# Tuning a minibinder against a Zooshikella PEP-CTERM protein

The target is a PEP-CTERM sorting domain-containing protein from Zooshikella.

Target sequence: MKSVYKKIAGLTFALCATSAHAGLLSFEDINPGSNLDVINNYGGFSFGGDGPSLVFDASQQANGLKNAAIDGVNAVLNFSGHDIIMRWLGNSLINFDGGYWVSDSNDSLISFEGWRDGQQIFNSGMFTLNDTQATHIQLGWSQIDQIVIKTHSPTVWGMDALSFTQVPTPTTPALLMLGGLGLLLNRKRSTR

Starting binder: MTKHYEVKEKYEFKTLDELKDKLEELAEEYGADEVEEVLEAIDEAEEEGLGAFQHKLKGEDGIQILAAADNLASDDEFIIMVVQVEEE

The two are predicted to dock like this:
């Protein structure tokens, strides 16, 4: 009995994963012109917070930000130590896997919040970044629509290679089929 | 809602003195109070031989003045961006 439930649950999870759309924010299709440029919308996310998000060419950097680019040369930094808010603009929820973070010159303290429908669902606790190599931060948060990156030190950090998947939304035909089955079961019971 | 940042002005300079002069001008124009502290921090960074800085001044009406040494990018360039926050 319980092994059947585990197999069914595993199959359901695998089916959801095979229909999900994977996303990777590499920032490589942005040309920042003068090496710093504001992004407001990218990869299906809005980028807000207490200050702007700036795309930059990490290969041009002399400090720890040179280690921010995981894929290609572009990464995103918070200017002057503010928080960044990434809100998913699509109609689905997302699963947010994580990404890579680096400090510019000293240890940076950051934390993450996961939100859904204006309600905080997840909180990561604190991470300490360094300026010698990017830290792979794996959150693995399911069914959110917003990530808040909180900065707890007066330092600049860089990020790249943010990975997520879109959560499939149930279709109206599937909901009607489930409702129809419910009605048929009730009619069967009432004829007796 | 999501905050949106519109770039109102962008300046690039080859010298730090040009950046400092423009920063003072913009701080007066947009009512930013902390310019003297930022100029002192920039001078200290230069004296210590630090290759980069990033400073943000808050002005009136949702203005932010972003000043950076382009050592974030290359070649002794200096950047000022004036952005305005808008809510959507």
């Amino acid at each position: 009995m319980k092994s059947v439930y585990k197999k069914i649950a595993g199959l359901t999870f695998a089916l959801c994963a095979t229909s999900a759309h994977a996303g990777l924010l590499s920032f490589e299709d942005i040309n920042p012109g003068s090496n710093l440029d504001v992004i407001n919308n990218y990869g299906g996310f809005s980028f807000g917070g207490d200050g702007p998000s700036l795309v930059f060419d990490a290969s041009q950097q002399a400090n720890g930000l040179k280690n921010a680019a995981i894929d290609g040369v572009n990464a995103v930094l918070n200017f002057s130590g503010h928080d960044i808010i990434m809100r998913w603009l699509g109609n689905s929820l997302i699963n947010f896997d994580g990404g890579y973070w680096v400090s510019d010159s000293n240890d940076s303290l950051i934390s993450f919040e996961g939100w859904r429908d204006g309600q905080q669902i997840f909180n990561s606790g604190m991470f300490t970044l360094n300026d010698t190599q990017a830290t792979h931060i794996q959150l693995g948060w399911s069914q959110i629509d917003q990530i808040v990156i909180k900065t707890h030190s007066p330092t600049v950090w860089g990020m790249d290679a943010l990975s997520f998947t879109q959560v499939p939304t149930p279709t109206t035909p599937a909901l009607l089929m489930l409702g129809g089955l419910g009605l048929l079961l009730n009619r069967k019971r009432s004829t007796r | 809602m999501t905050k949106h940042y519109e770039v109102k002005e962008k300046y690039e300079f080859k010298t730090l003195d040009e950046l400092k002069d423009k920063l003072e001008e913009l701080a007066e124009e947009y009512g930013a109070d902390e310019v003297e502290e930022v100029l002192e921090a920039i001078d200290e960074a230069e004296e210590e031989g630090l290759g980069a800085f990033q400073h943000k001044l808050k002005g009136e009406d949702g203005i932010q003045i972003l000043a950076a040494a382009d050592n974030l990018a290359s070649d002794d360039e200096f950047i000022i961006m004036v952005v305005q926050v808008e809510e959507e």

Every structure here is modelled, and every effect on binding is computed rather than measured.

## p.Tyr5Lys/p.Glu12Asp/p.Gln64Val/p.Ser74Asp

How do these four substitutions fare together? They bring a large predicted loss. In the starting design, our first baseline, Tyr5 lies against target Gly51 and Pro52 and hydrogen-bonds to the backbone of Gly49 and Gly51, while binder Glu12 bonds to target Ser34. Losing the ring is a plausible cause, but the variant has no reliable pose to inspect.

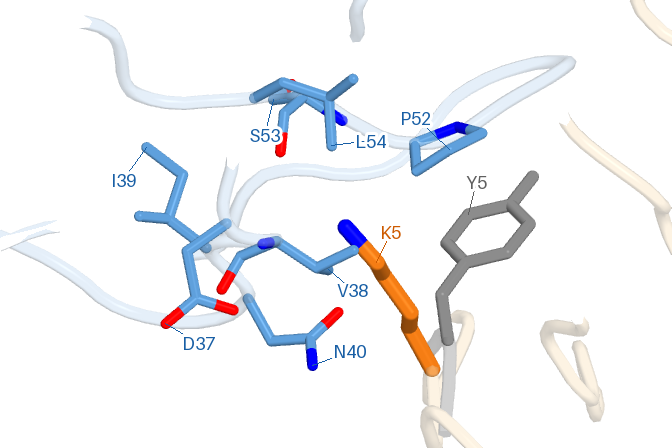
Binder p.Tyr5Lys near target Val38, Asn40 and Pro52, with the old side chain gray, the new one orange and target residues blue. The close-ups each come from a single predicted structure, whose polar contacts are dashed; only those that persist from model to model count as bonds in the text.

## p.Ile79Val

What does trimming this strand residue do? Predicted binding is essentially unchanged, and the baseline stays. Isoleucine only grazes target Leu36 and valine only grazes Asn35, so there seems to be little packing to lose.

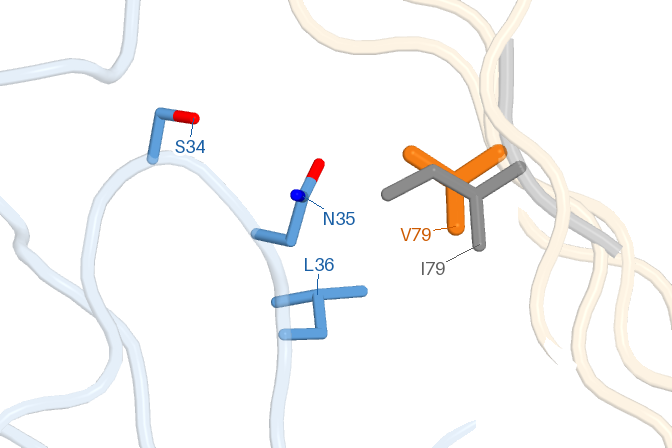
Binder p.Ile79Val beside target Ser34, Asn35 and Leu36.

## p.Lys10Ile/p.Leu66Trp/p.Ala68Met/p.Ala73Asn

What comes of this set? The result is a predicted loss, with no dependable pose. Isoleucine cannot make the side-chain hydrogen bonds that Lys10 offers target Ser34 and Leu36. Binder Leu66 and Ala68 both rest on target Phe79, and enlarging them may crowd it.

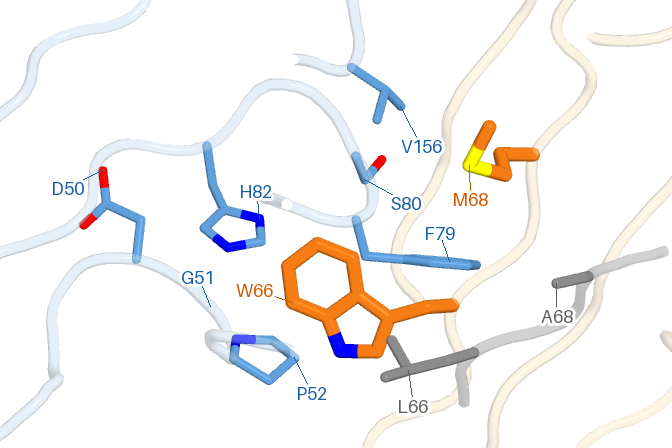
Binder p.Leu66Trp/p.Ala68Met near target Pro52, Phe79 and Ser80.

## p.Ala67Val

Does a branched side chain matter here? The prediction hardly moves, so alanine stays. Either residue only brushes target Phe79, consistent with a strand position whose side chain points away from the interface.

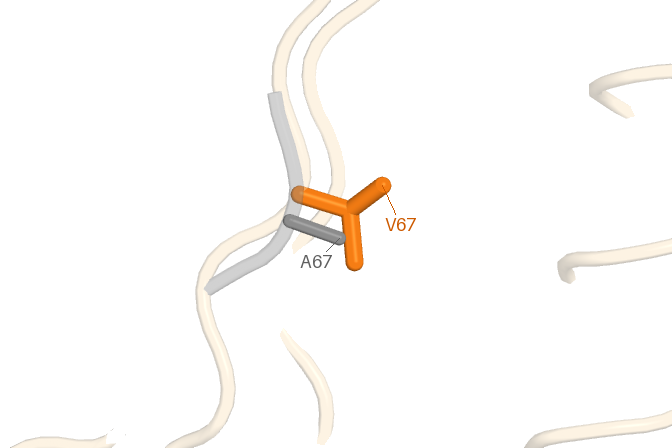
Binder p.Ala67Val, with no target residue close enough to draw.

## p.Thr2Asp/p.Leu72Asn

How does this polar pair perform? It comes out level with the baseline and is not kept. Binder Asp2 turns a hydrogen bond with target Arg87 into a salt bridge, while Asn72 trades packing on target Leu36 for a backbone bond with Gln60. The changes may offset each other, or each may matter little.

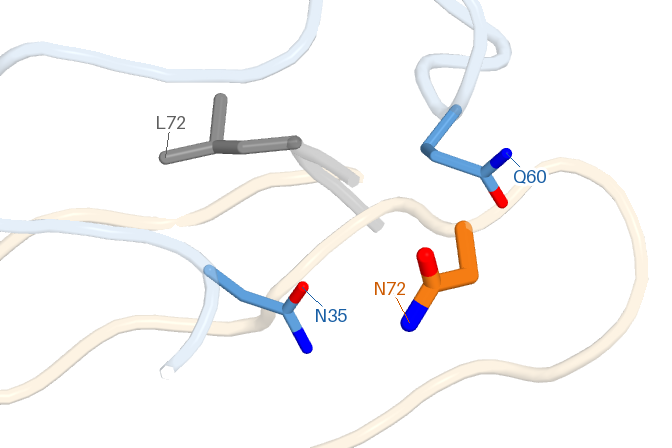
Binder p.Leu72Asn near target Asn35 and Gln60.

## p.His4Ser

What happens when histidine becomes serine? No real change is predicted, and His4 remains. Both residues sit against target Asn40, suggesting that this contact does not need a ring.

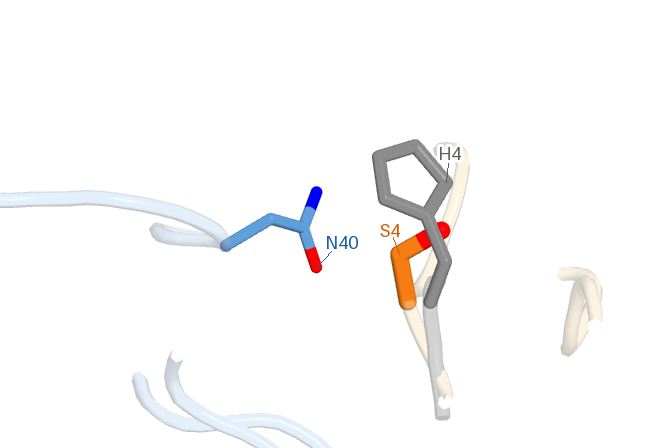
Binder p.His4Ser next to target Asn40.

## p.Gln54Ile/p.Leu66Asn

What if two strand positions swap polarity? A large predicted loss follows, and the variant cannot be placed reliably. Both original residues press against target Phe79. Polar asparagine is probably a poor replacement for leucine beside that ring, though isoleucine may share the blame.

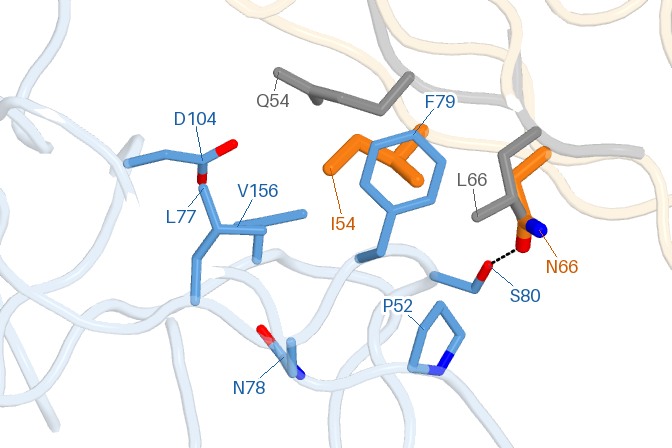
Binder p.Gln54Ile/p.Leu66Asn around target Pro52, Phe79 and Val156.

## p.Tyr5Phe

What is the tyrosine hydroxyl worth? Removing it is predicted to be neutral, and the baseline stands. Phe5 loses the hydrogen bonds to target Gly49 and Gly51, but still covers Gly51 and Pro52 and keeps its backbone bond to Asn40. The ring appears to matter more than its hydroxyl.

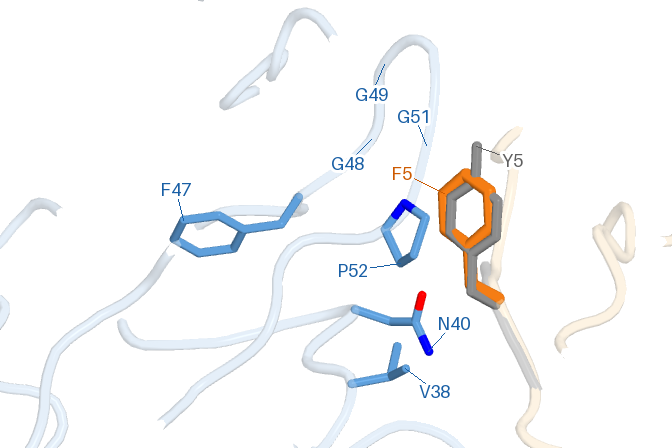
Binder p.Tyr5Phe among target Asn40, Gly49, Gly51 and Pro52.

## p.Thr2Tyr/p.Tyr5Ser/p.Gln54Tyr/p.Leu72Gln

Where do these substitutions leave the design? They produce a predicted loss and no trustworthy pose. All four alter contacting residues, so the cause is uncertain. Serine is too small to cover target Gly51 and Pro52 as binder Tyr5 does, which makes it one suspect.

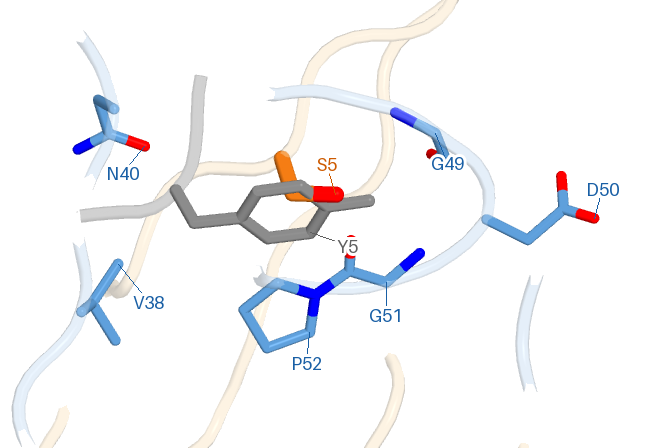
Binder p.Tyr5Ser near target Gly49, Gly51 and Pro52.

## p.Gln54Glu

How does a negative charge fare here? Predicted binding holds steady, and glutamine stays. Glu54 still lies on target Phe79 and also reaches Val156, but it approaches the like-charged Asp104. Repulsion may cancel the extra packing.

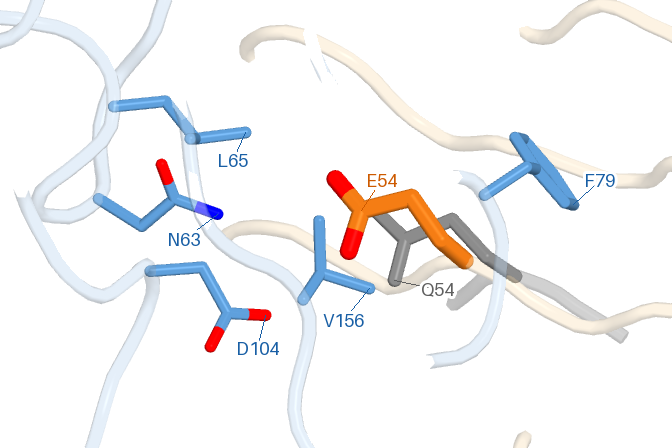
Binder p.Gln54Glu near target Phe79, Asp104 and Val156.

## p.Lys3Tyr/p.Tyr5Asn/p.Lys10Tyr/p.Gln64Glu

What do these four changes do? The predicted loss is large, leaving no credible pose. Binder Lys3 and Gln64 have only glancing contacts to lose. The likelier causes are removing the Tyr5 ring from target Pro52 and the Lys10 amine from beside target Ser34 and Leu36, though neither is isolated.

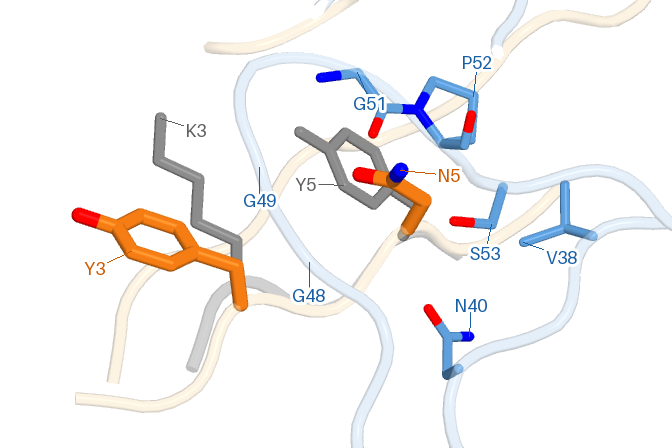
Binder p.Lys3Tyr/p.Tyr5Asn near target Asn40, Gly49 and Pro52.

## p.Glu48Asp

What follows from shortening an acid in the second helix? It gives a predicted gain and becomes the baseline. Neither residue steadily touches the target, so local contacts do not explain this. Elsewhere, binder Lys10 gains a salt bridge with target Asp37, and binder Glu12 and Asp70 settle against target Ser34 and Gln61, respectively, hinting at an indirect effect.

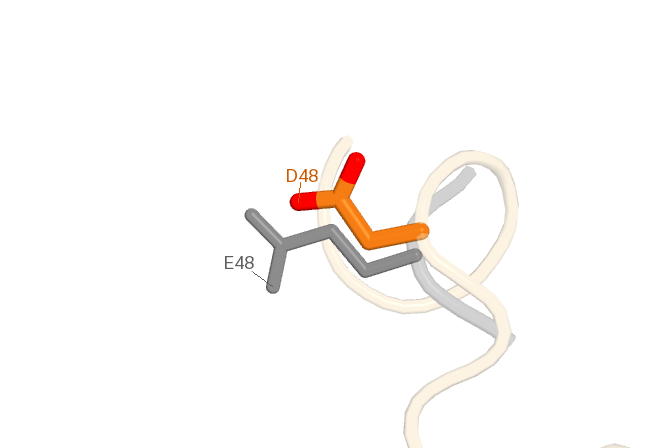
Binder p.Glu48Asp, with no target residue within drawing range.

## p.Tyr5Glu/p.His55Arg/p.Lys56Gln/p.Asp75Lys

How does rearranging these charges turn out? It yields a large predicted loss, with no settled pose. The Tyr5 ring is gone again, and so is binder Lys56, which lies along target Phe79 and Ser80 and hydrogen-bonds to His82. Either could matter; the other two positions have little or no contact.

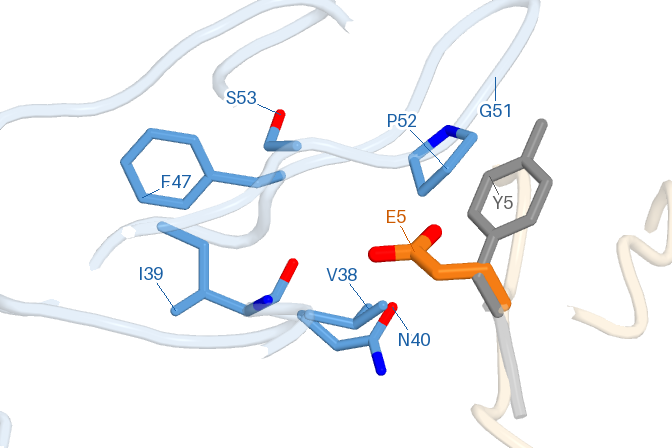
Binder p.Tyr5Glu near target Asn40, Gly51 and Pro52.

## p.Leu66Ile

Are leucine and isoleucine interchangeable here? No: this substitution alone causes a large predicted loss. Binder Leu66 nestles against target Leu54 and Phe79, whereas the variant finds no convincing pose. Isoleucine is just as hydrophobic but branches nearer the backbone, so shape is probably decisive.

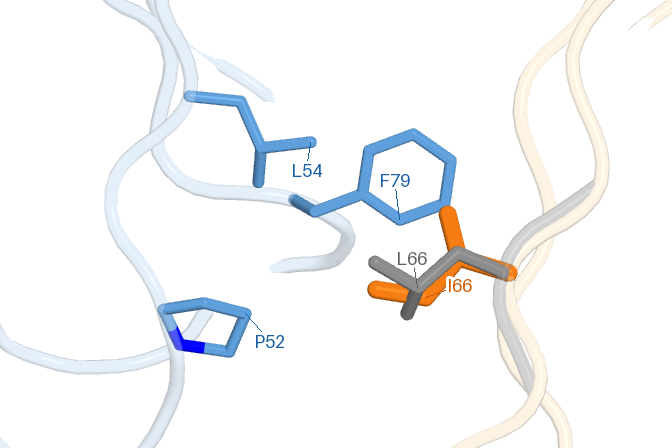
Binder p.Leu66Ile beside target Pro52, Leu54 and Phe79.

## p.Ala52Gln/p.Asp70Gln

What do two glutamines bring? Together they deliver a predicted gain and are carried forward. Binder Gln52 keeps alanine's packing on target Asn63 and adds a hydrogen bond with its longer, polar side chain. Gln70 gives up aspartate's bonds to target Asn35, Gln61 and Ala62 and rests on Leu36 instead. Binder Gln54 also gains a bond to the backbone of target Ser80. Neither substitution can be credited alone.

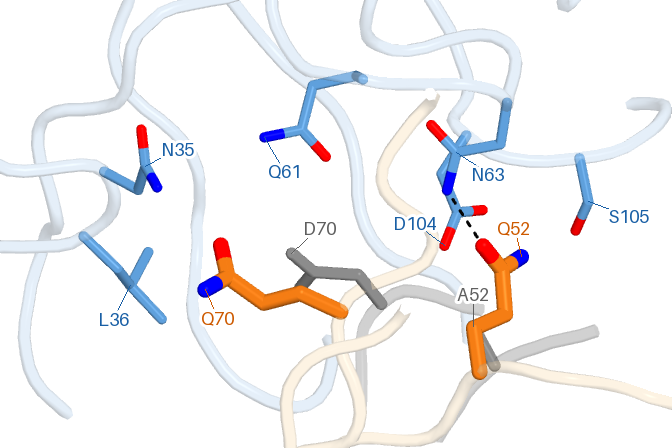
Binder p.Ala52Gln/p.Asp70Gln near target Leu36, Gln61 and Asn63.

## p.Thr2Ser/p.Leu19Phe/p.Asn71Pro/p.Ala73Glu

How does this combination compare? A predicted gain makes it the new baseline. Binder Pro71 and Glu73 retain backbone bonds with target Ala62 and Gln60, respectively, and add packing on Asn63 and Ala62. Proline may also stiffen this segment. Ser2 drops the bond to target Arg87, and Phe19 makes no steady target contact. Elsewhere, binder Ile79 and Met81 gain contact with target Leu36 and Leu54, respectively. The benefit belongs to the set.

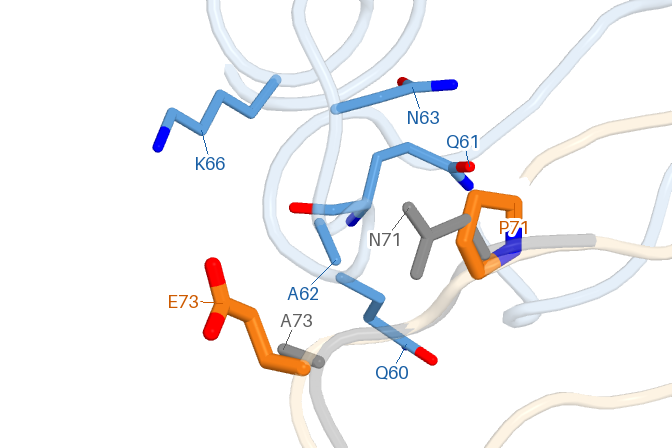
Binder p.Asn71Pro/p.Ala73Glu along target Gln60, Ala62 and Asn63.

## p.Ser2Tyr/p.Gln54Asn/p.Gln70Asn/p.Leu72Ile

What is the effect of this group? It amounts to a predicted loss. The shorter Asn54 still meets target Phe79 but loses Ser80. Asn70 leaves target Leu36 to bond with Gln60 and Gln61, and Ile72 loses leucine's packing on those two glutamines. Tyr2 does reach target Arg87, but the new contacts apparently fail to repay the lost ones.

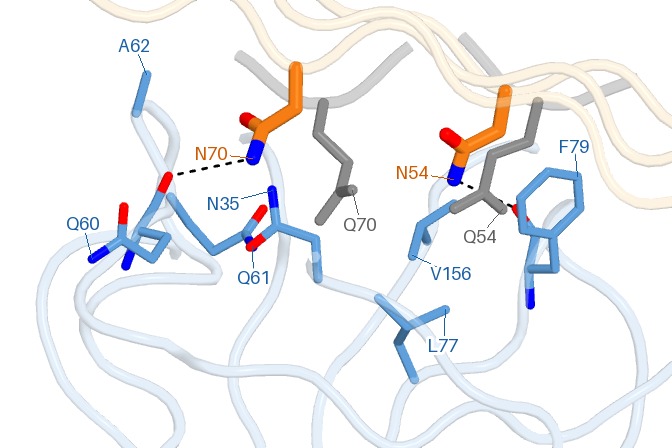
Binder p.Gln54Asn/p.Gln70Asn near target Gln60, Gln61 and Phe79.

## p.Tyr5Ser/p.Gln52Asn/p.Lys56Leu/p.Leu66Tyr

How does the design respond to these four? With a large predicted loss and no reliable pose. The variant replaces both Tyr5 and Leu66, which contact target Pro52, along with Gln52 and Lys56, which bond to target Asn63 and His82, respectively. Any of these could contribute.

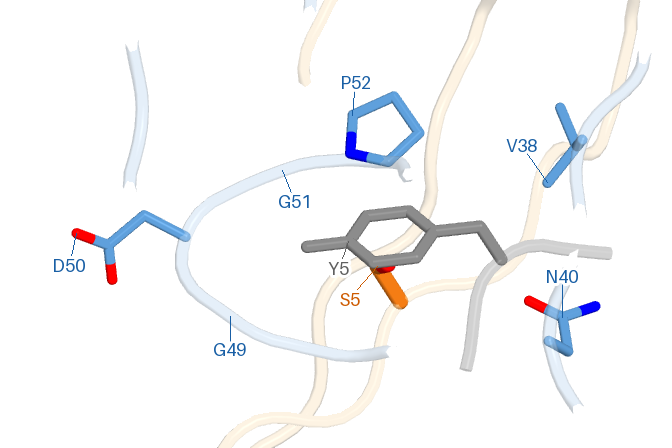
Binder p.Tyr5Ser beside target Asn40, Gly51 and Pro52.

## The resulting design

The best design carries p.Thr2Ser/p.Leu19Phe/p.Glu48Asp/p.Ala52Gln/p.Asp70Gln/p.Asn71Pro/p.Ala73Glu. It shows a large predicted gain over the start, with a confidently modelled interface.

Final binder: MSKHYEVKEKYEFKTLDEFKDKLEELAEEYGADEVEEVLEAIDEAEEDGLGQFQHKLKGEDGIQILAAAQPLESDDEFIIMVVQVEEE

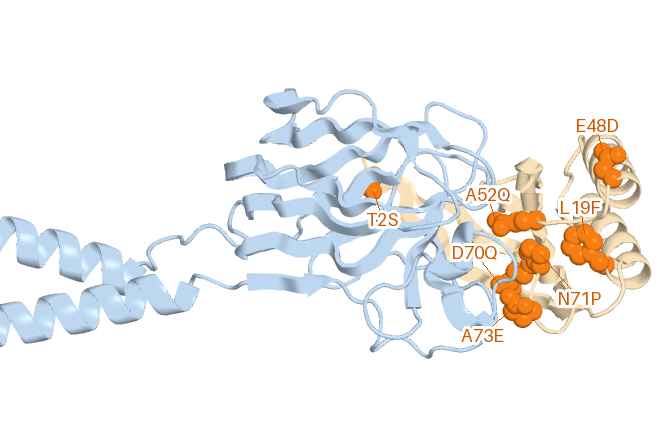
The whole final complex, with the target pale blue, the binder pale orange and side chains that differ from the start as orange spheres.

## What this target wants

The predictions favor leucine at binder position 66, against target Pro52 and Phe79, and an aromatic ring at position 5, over target Gly51 and Pro52. The case for leucine is the more direct, since even isoleucine alone brings a large predicted loss. At position 5, tyrosine and phenylalanine both serve, while every non-aromatic replacement comes in a losing combination.

Around these, the models favor long polar side chains, on evidence mostly from grouped substitutions: binder Lys10 for target Asp37, Gln52 for Asn63, Gln54 for Phe79 and Ser80, and Lys56 for the Asp50 backbone and His82. Binder Pro71, Leu72 and Glu73 follow the target from Gln60 to Asn63, combining packing with backbone hydrogen bonds. Binder Gln70, Ile79 and Met81 add packing across target Leu36, Val38 and Leu54. Asp48 helps for reasons that remain unclear.

The predictions argue against reshaping binder Leu66, removing the ring at position 5, or shortening Gln54 and Gln70 while also replacing Leu72. An extra salt bridge or hydrogen bond does not by itself guarantee a predicted gain.